Interviewer: The target is 6-carboxytetrahydropterin synthase from Phytoactinopolyspora mesophila: MSIHIDHDHMISRASTHHARRVHGHDWEVSWLPEQQLTRNKAITAMTLAEIVATKTADGGLHCDDPDWSLIDTLASELGLTGPAAVASLGA

The starting binder is a nanobody: QVQLVESGGGLVQAGGSLRLSCAASGFTSSDYDMYWYRQAPGKEREWVAAIEWDDGSARYADSVKGRFTISRDNAKNTVYLQMNSLKPEDTAVYYCNVIAEDRSGYINLYWGQGTQVTVSA

Predicted structure:
């Protein structure tokens, strides 16, 4: 994966989404506006963004894609279904 | 070097039990979530269970709820999967997985080599 994390931000070459550290140990992620996340949740959100961007570059995320299990699992940590997360990443 | 090493797989009769372990080493911290997946021959990889580092919350696939229990020993950087009431349908290679930062500041998905579980009728 191409997500790089330092003290203050997370960036990806595969996705246009990013994360920024805000107050104390809280993070904000560009595709989840107005939510403060723990570092692990921000990492989860950025990992989802990169997975979806990579699938889009490879011809799209089809309903029978074997990675839906991973997408659903990571989305649930953010309080989302997999399809809702994918829709938010595309918005 | 970052490593995930699964163990505890084997051959067991239907109705039996196994306990899988996944030992993590070489990570710069232990504050990552951990996951179990499985893959049977000729089938797609399937999520089985997850445990969150923050509060230890556990989640399970519907096919294993009530039979499998995920737990974690943070002092040992080890996650466990207690598998009870095993069925032939549980036959698969079981993989542990983490999402974690490497020493250069890159996020990676790490997978173990897998441990075979075979449940005979």
């Amino acid at each position: 994966m191409s997500i790089h994390i330092d003290h203050d931000h997370m960036i990806s070459r595969a996705s246009t989404h990013h994360a920024r550290r805000v107050h104390g140990h809280d993070w904000e992620v560009s595709w989840l506006p107005e939510q403060q996340l723990t570092r692990n949740k921000a990492i989860t959100a950025m990992t989802l963004a990169e997975i979806v961007a990579t699938k889009t570059a490879d011809g799209g995320l089809h309903c029978d894609d074997p990675d839906w299990s991973l997408i659903d699992t990571l989305a649930s940590e953010l309080g989302l279904t997999g399809p809702a997360a994918v829709a938010s990443l595309g918005a | 070097q970052v490593q995930l090493v699964e163990s505890g797989g084997g051959l067991v009769q239907a109705g039996g039990s196994l306990r899988l372990s996944c030992a993590a080493s070489g990570f710069t911290s232990s504050d990552y979530d951990m996951y179990w997946y499985r893959q049977a021959p000729g089938k797609e990889r399937e999520w089985v269970a997850a445990i969150e580092w923050d509060d230890g919350s556990a989640r399970y696939a519907d096919s294993v709820k009530g039979r499998f229990t995920i737990s974690r020993d943070n002092a040992k950087n080890t996650v466990y999967l207690q598998m009870n009431s095993l069925k032939p349908e549980d036959t698969a290679v079981y993989y542990c997985n983490v999402i974690a930062e490497d020493r250069s500041g890159y996020i990676n998905l790490y997978w173990g080599q897998g441990t075979q579980v075979t449940v005979s009728a």

Where does it sit?

Designer: Against the target's N-terminal strand, I3 to I5, and helical stretches spanning R39 to T47 and P66 to E77. Numbering is sequential along each chain, with no antibody scheme. Every structure and outcome here is a computational prediction, not a measurement. Each candidate is compared with the best design so far, the template.

Interviewer: Good or bad for binding: L109->K in the binder's CDR3?

Designer: Very bad, by prediction. L109 rests against target M1, and lysine leaves no reliable bound model. A charge probably suits that nonpolar contact poorly.

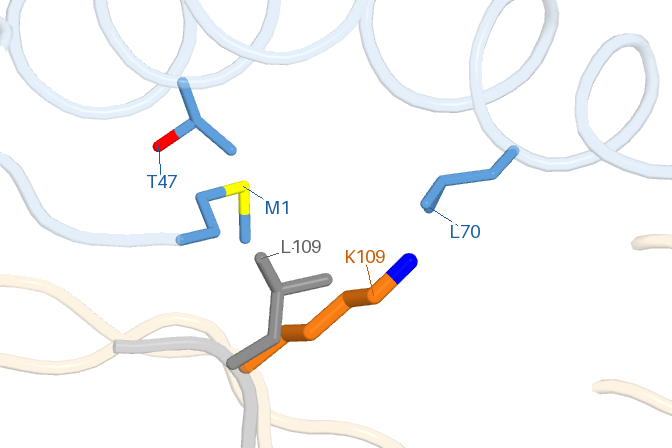
L109->K near target M1, T47 and L70, with the old side chain gray, the new one orange and target residues blue. Only one of the repeated predictions is pictured each time, with dashes for its possible hydrogen bonds; a bond that most other predictions lack is treated as absent in the text.

Interviewer: Suppose someone swaps in Y106->R, also in CDR3. Is that an upgrade?

Designer: No, a predicted downgrade. Tyrosine lies against target S2 and H4, whereas arginine only grazes I3. A flat ring seems to cover this strand better than a flexible, charged chain.

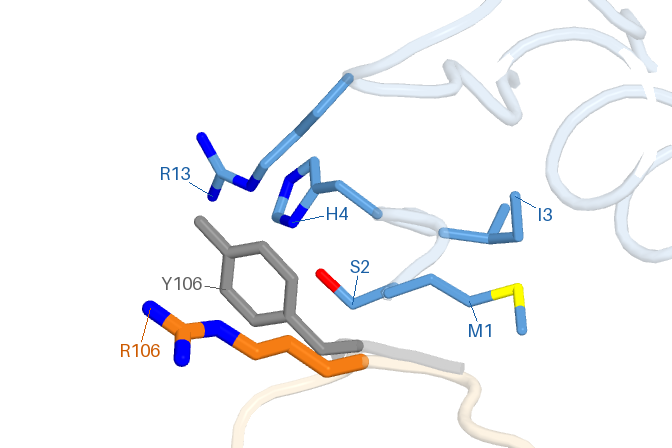
Y106->R beside target S2, I3 and H4.

Interviewer: Tell me whether R59->Q, in CDR2, gains or loses affinity.

Designer: It loses a great deal of predicted affinity. R59 forms a salt bridge with target E77 and a hydrogen bond with S76. Neutral glutamine keeps neither and merely brushes S76.

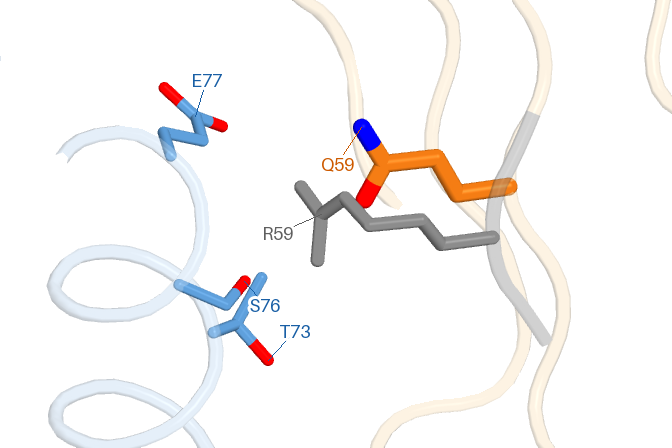
R59->Q near target T73, S76 and E77.

Interviewer: Is binding diminished with I99->V + I107->S in CDR3?

Designer: Yes, sharply, in the prediction. I99 contacts target T47 and L74, while I107 nestles among M1, I3, I5 and I43 and pairs its backbone with I3. The candidate has no dependable pose. Lost hydrophobic bulk is a likely cause, but neither mutation can be blamed alone.

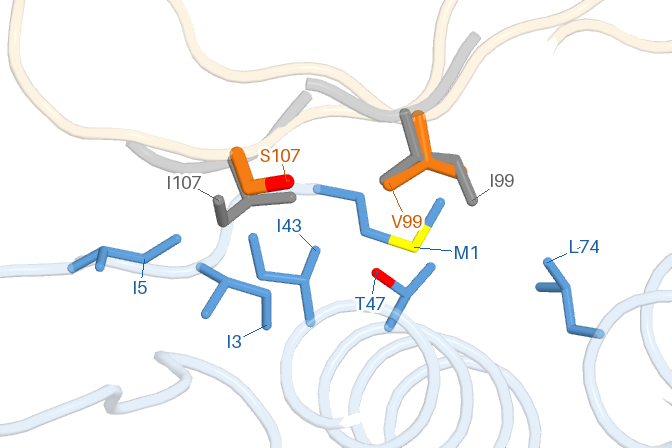
I99->V + I107->S among target M1, I3, I5, I43, T47 and L74.

Interviewer: Is Y106->G good or bad?

Designer: Predicted to be very bad. The ring against target S2 and H4 disappears, and the binder cannot be placed with confidence. Glycine may also loosen the loop.

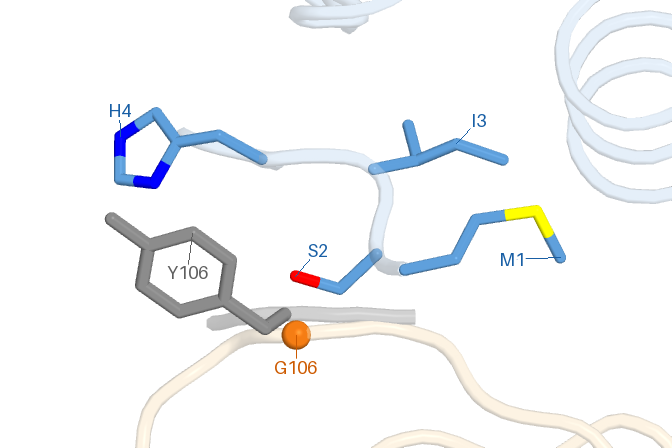
Y106->G beside target S2, I3 and H4.

Interviewer: Would D33->N, in CDR1, be an upgrade?

Designer: Yes, a computed upgrade. D33 holds a negative charge near target E77. Asparagine is similar in size but neutral, and hydrogen-bonds to both E77 and N40, apparently turning repulsion into attraction. This candidate becomes the template.

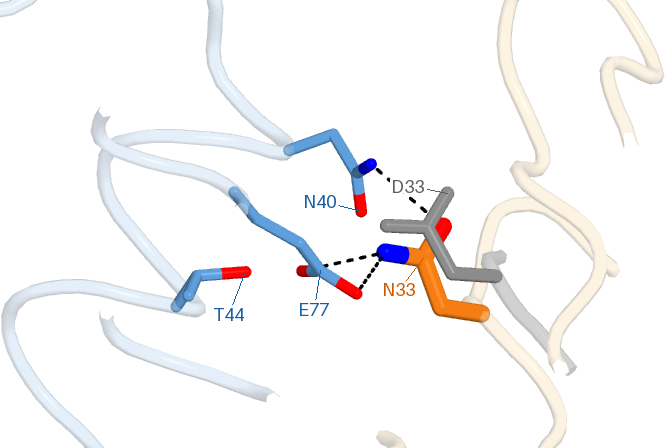
D33->N near target N40, T44 and E77.

Interviewer: Does I99->L gain or lose affinity?

Designer: It loses modelled affinity. Leucine keeps target T47 but trades L74 for I43. Both side chains are hydrophobic and equally large, so shape probably matters here.

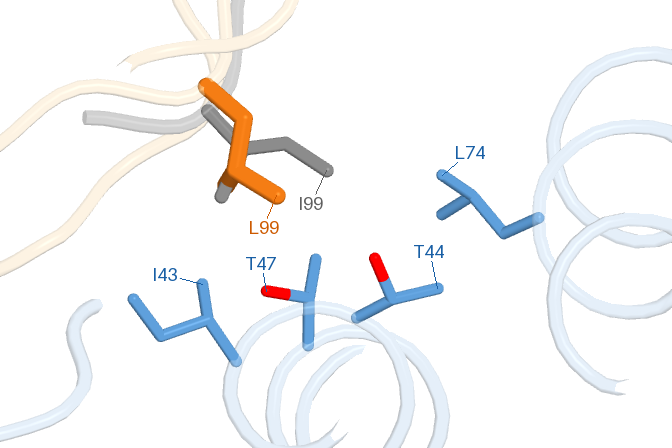
I99->L among target I43, T47 and L74.

Interviewer: Does R59->I + Y106->L diminish binding?

Designer: Yes, expected binding falls steeply. Isoleucine loses the bonds to target S76 and E77, while leucine keeps H4 but loses S2. Both positions are sensitive when mutated singly, so either could contribute.

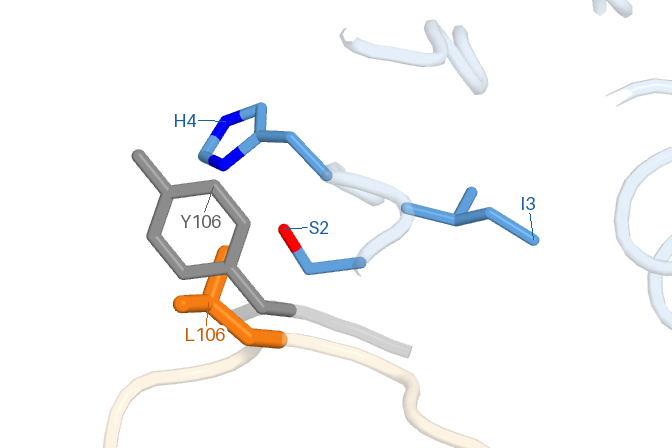
Y106->L beside target S2, I3 and H4.

Interviewer: Good or bad: D54->R in CDR2?

Designer: Neither; predicted binding is about the same, so the template stays. Aspartate only skims target T38 and N40, and arginine finds no lasting partner. Binder E52 also loses its salt bridge to target K41, and binder R59 its hydrogen bond to target S76, suggesting those links are dispensable.

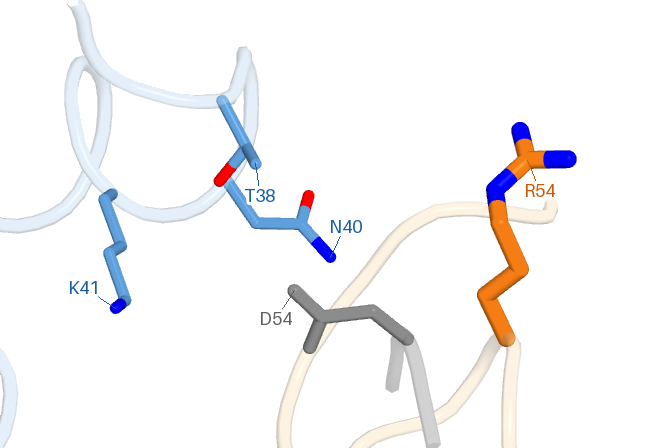
D54->R near target T38, N40 and K41.

Interviewer: Suppose E52->W goes into CDR2. An upgrade?

Designer: No, a modelled downgrade. E52 pairs with target K41 but sits near the like-charged E77. Tryptophan instead leans on E77, and binder R59 loses its salt bridge there. That loss may outweigh any relief from repulsion.

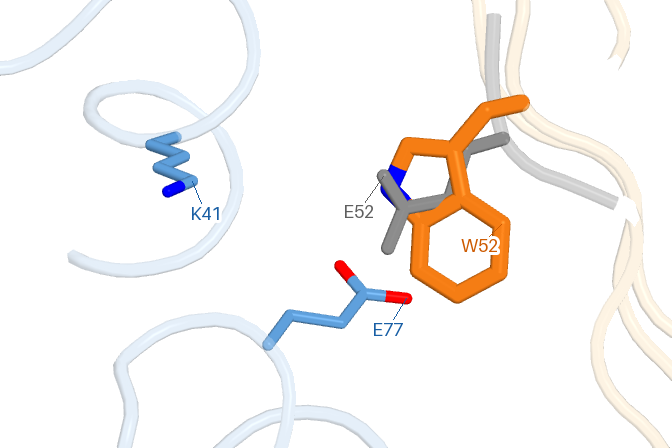
E52->W near target K41 and E77.

Interviewer: Tell me whether M34->V + G105->H gains or loses affinity.

Designer: It gains predicted affinity, and both mutations enter the template. In CDR3, histidine keeps glycine's backbone hydrogen bond to target I5 and adds packing against H4 and I5. Neighboring binder Y106 now reaches target I3. Position 34, in CDR1, has no stable target contact before or after, but could act indirectly, so the credit cannot be divided.

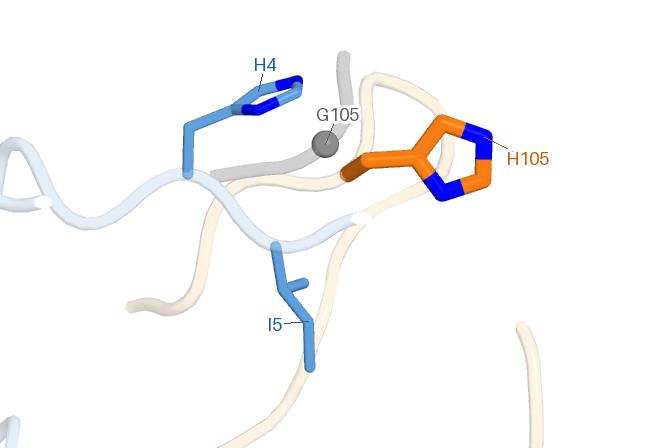
G105->H beside target H4 and I5.

Interviewer: Is binding diminished with D54->E?

Designer: No, it is computed to be about level. D54 has no persistent contact in this template, while the longer glutamate touches target T38 and N40 and hydrogen-bonds to T38. The added contacts bring no evident benefit, and the mutation is not kept.

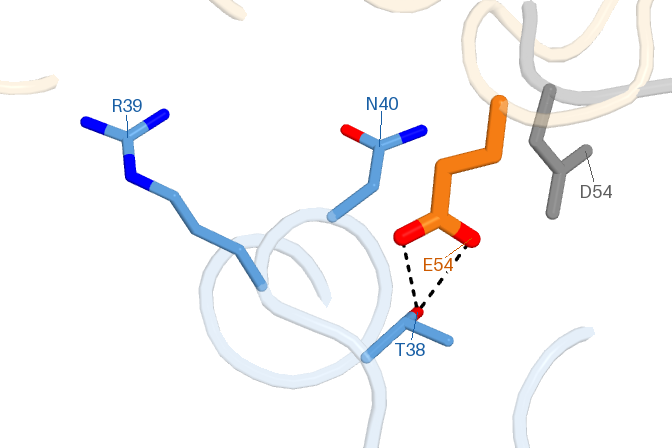
D54->E near target T38, R39 and N40.

Interviewer: Good or bad for binding: Y35->F + E101->D?

Designer: Very bad, the prediction says. In CDR1, phenylalanine still lies against target T73 and E77 but lacks the hydroxyl that bonds to E77. In CDR3, the shorter aspartate keeps the salt bridge to target R39 but no longer meets I5. Either loss could matter.

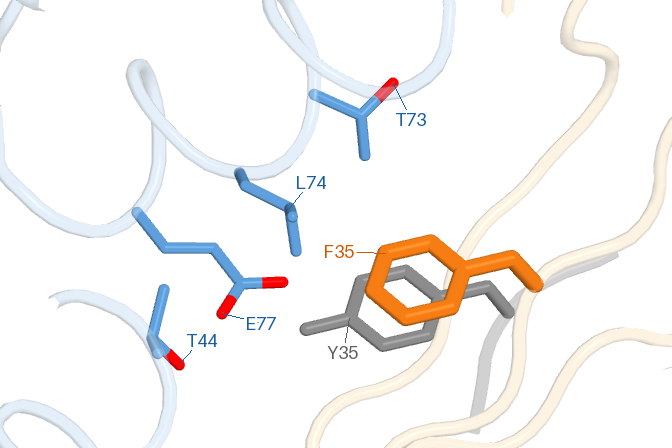
Y35->F near target T73, L74 and E77.

Interviewer: Would swapping in W53->Y, in CDR2, be an upgrade?

Designer: Yes, a predicted upgrade, and it joins the template. Either ring only brushes target N40, so direct contact does not explain it. Nearby, binder D31 gains a salt bridge to target R39 and a backbone hydrogen bond to N40, and binder D54 bonds to target T38. Tyrosine may let these loops settle more favorably.

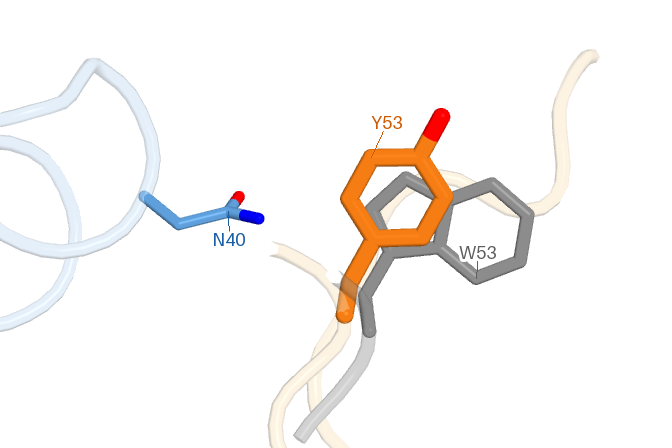
W53->Y beside target N40.

Interviewer: Does Y53->D gain or lose affinity?

Designer: It loses computed affinity. Contact with target N40 stays marginal, but the binder's D31 loses its bond to N40, and its N33 switches from target E77 to N40. Smaller is not simply better, and a ring may help support the neighboring residues.

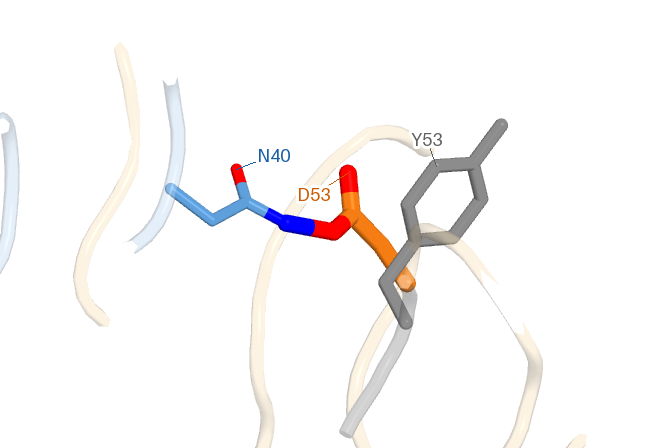
Y53->D beside target N40.

Interviewer: Is binding diminished in the Y35->S candidate?

Designer: Yes, greatly, as modelled. Tyrosine presses on target T73 and E77 and hydrogen-bonds to E77. Serine also has a hydroxyl but makes no lasting contact, presumably because it is too short.

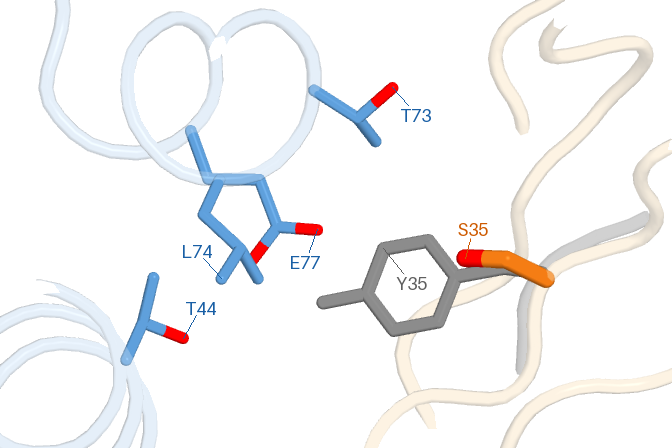
Y35->S near target T73, L74 and E77.

Interviewer: And I99->T, good or bad?

Designer: Very bad for predicted binding. Like leucine, threonine contacts target I43 and T47 and gives up L74. It also brings a hydroxyl into a largely nonpolar spot, which may explain the larger penalty.

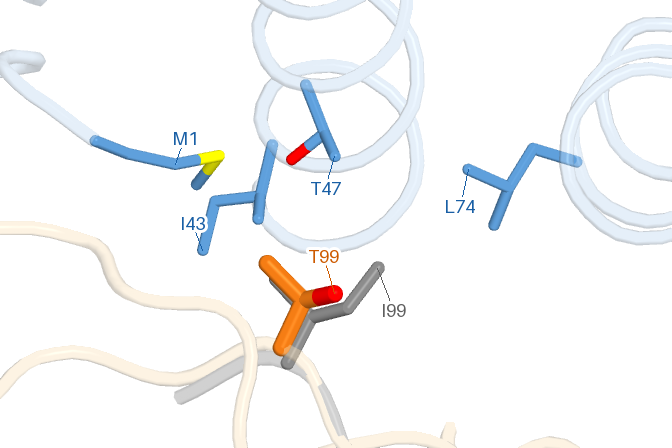
I99->T among target I43, T47 and L74.

Interviewer: Which design is best overall?

Designer: The one carrying D33->N + M34->V + W53->Y + G105->H. It is predicted to bind far better than the start, with a confidently modelled interface.

Its sequence is: QVQLVESGGGLVQAGGSLRLSCAASGFTSSDYNVYWYRQAPGKEREWVAAIEYDDGSARYADSVKGRFTISRDNAKNTVYLQMNSLKPEDTAVYYCNVIAEDRSHYINLYWGQGTQVTVSA

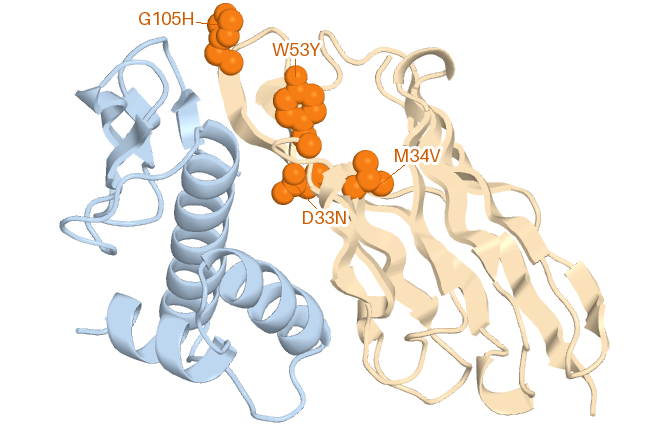
The final complex, with the target pale blue, the binder pale orange and side chains that differ from the start as orange spheres.

Interviewer: What does this target want from a binder?

Designer: Around target E77, the predictions favor hydrogen-bond donors and a positive charge: the binder's neutral N33, long-reaching Y35 and salt-bridging R59.

Along the target's N-terminal strand, they favor backbone pairing through binder positions 105 and 107, with tyrosine at 106. Histidine at 105 is favored together with V34. Hydrophobic packing comes from binder I107 and L109, and from I99, whose shape reaches target L74.

At the edge, tyrosine is preferred at binder position 53, while 54 tolerates either charge. Binder D31 and E101 pair with target R39, and framework Y37, R45 and W47 meet the target helix from P66 to T73, though no candidate isolates their contributions.

The predictions argue against an acid at binder position 33 or 53, tryptophan at 52, polar replacements at 99 or 109, removing the rings at 35 or 106, and anything that breaks R59's salt bridge to target E77.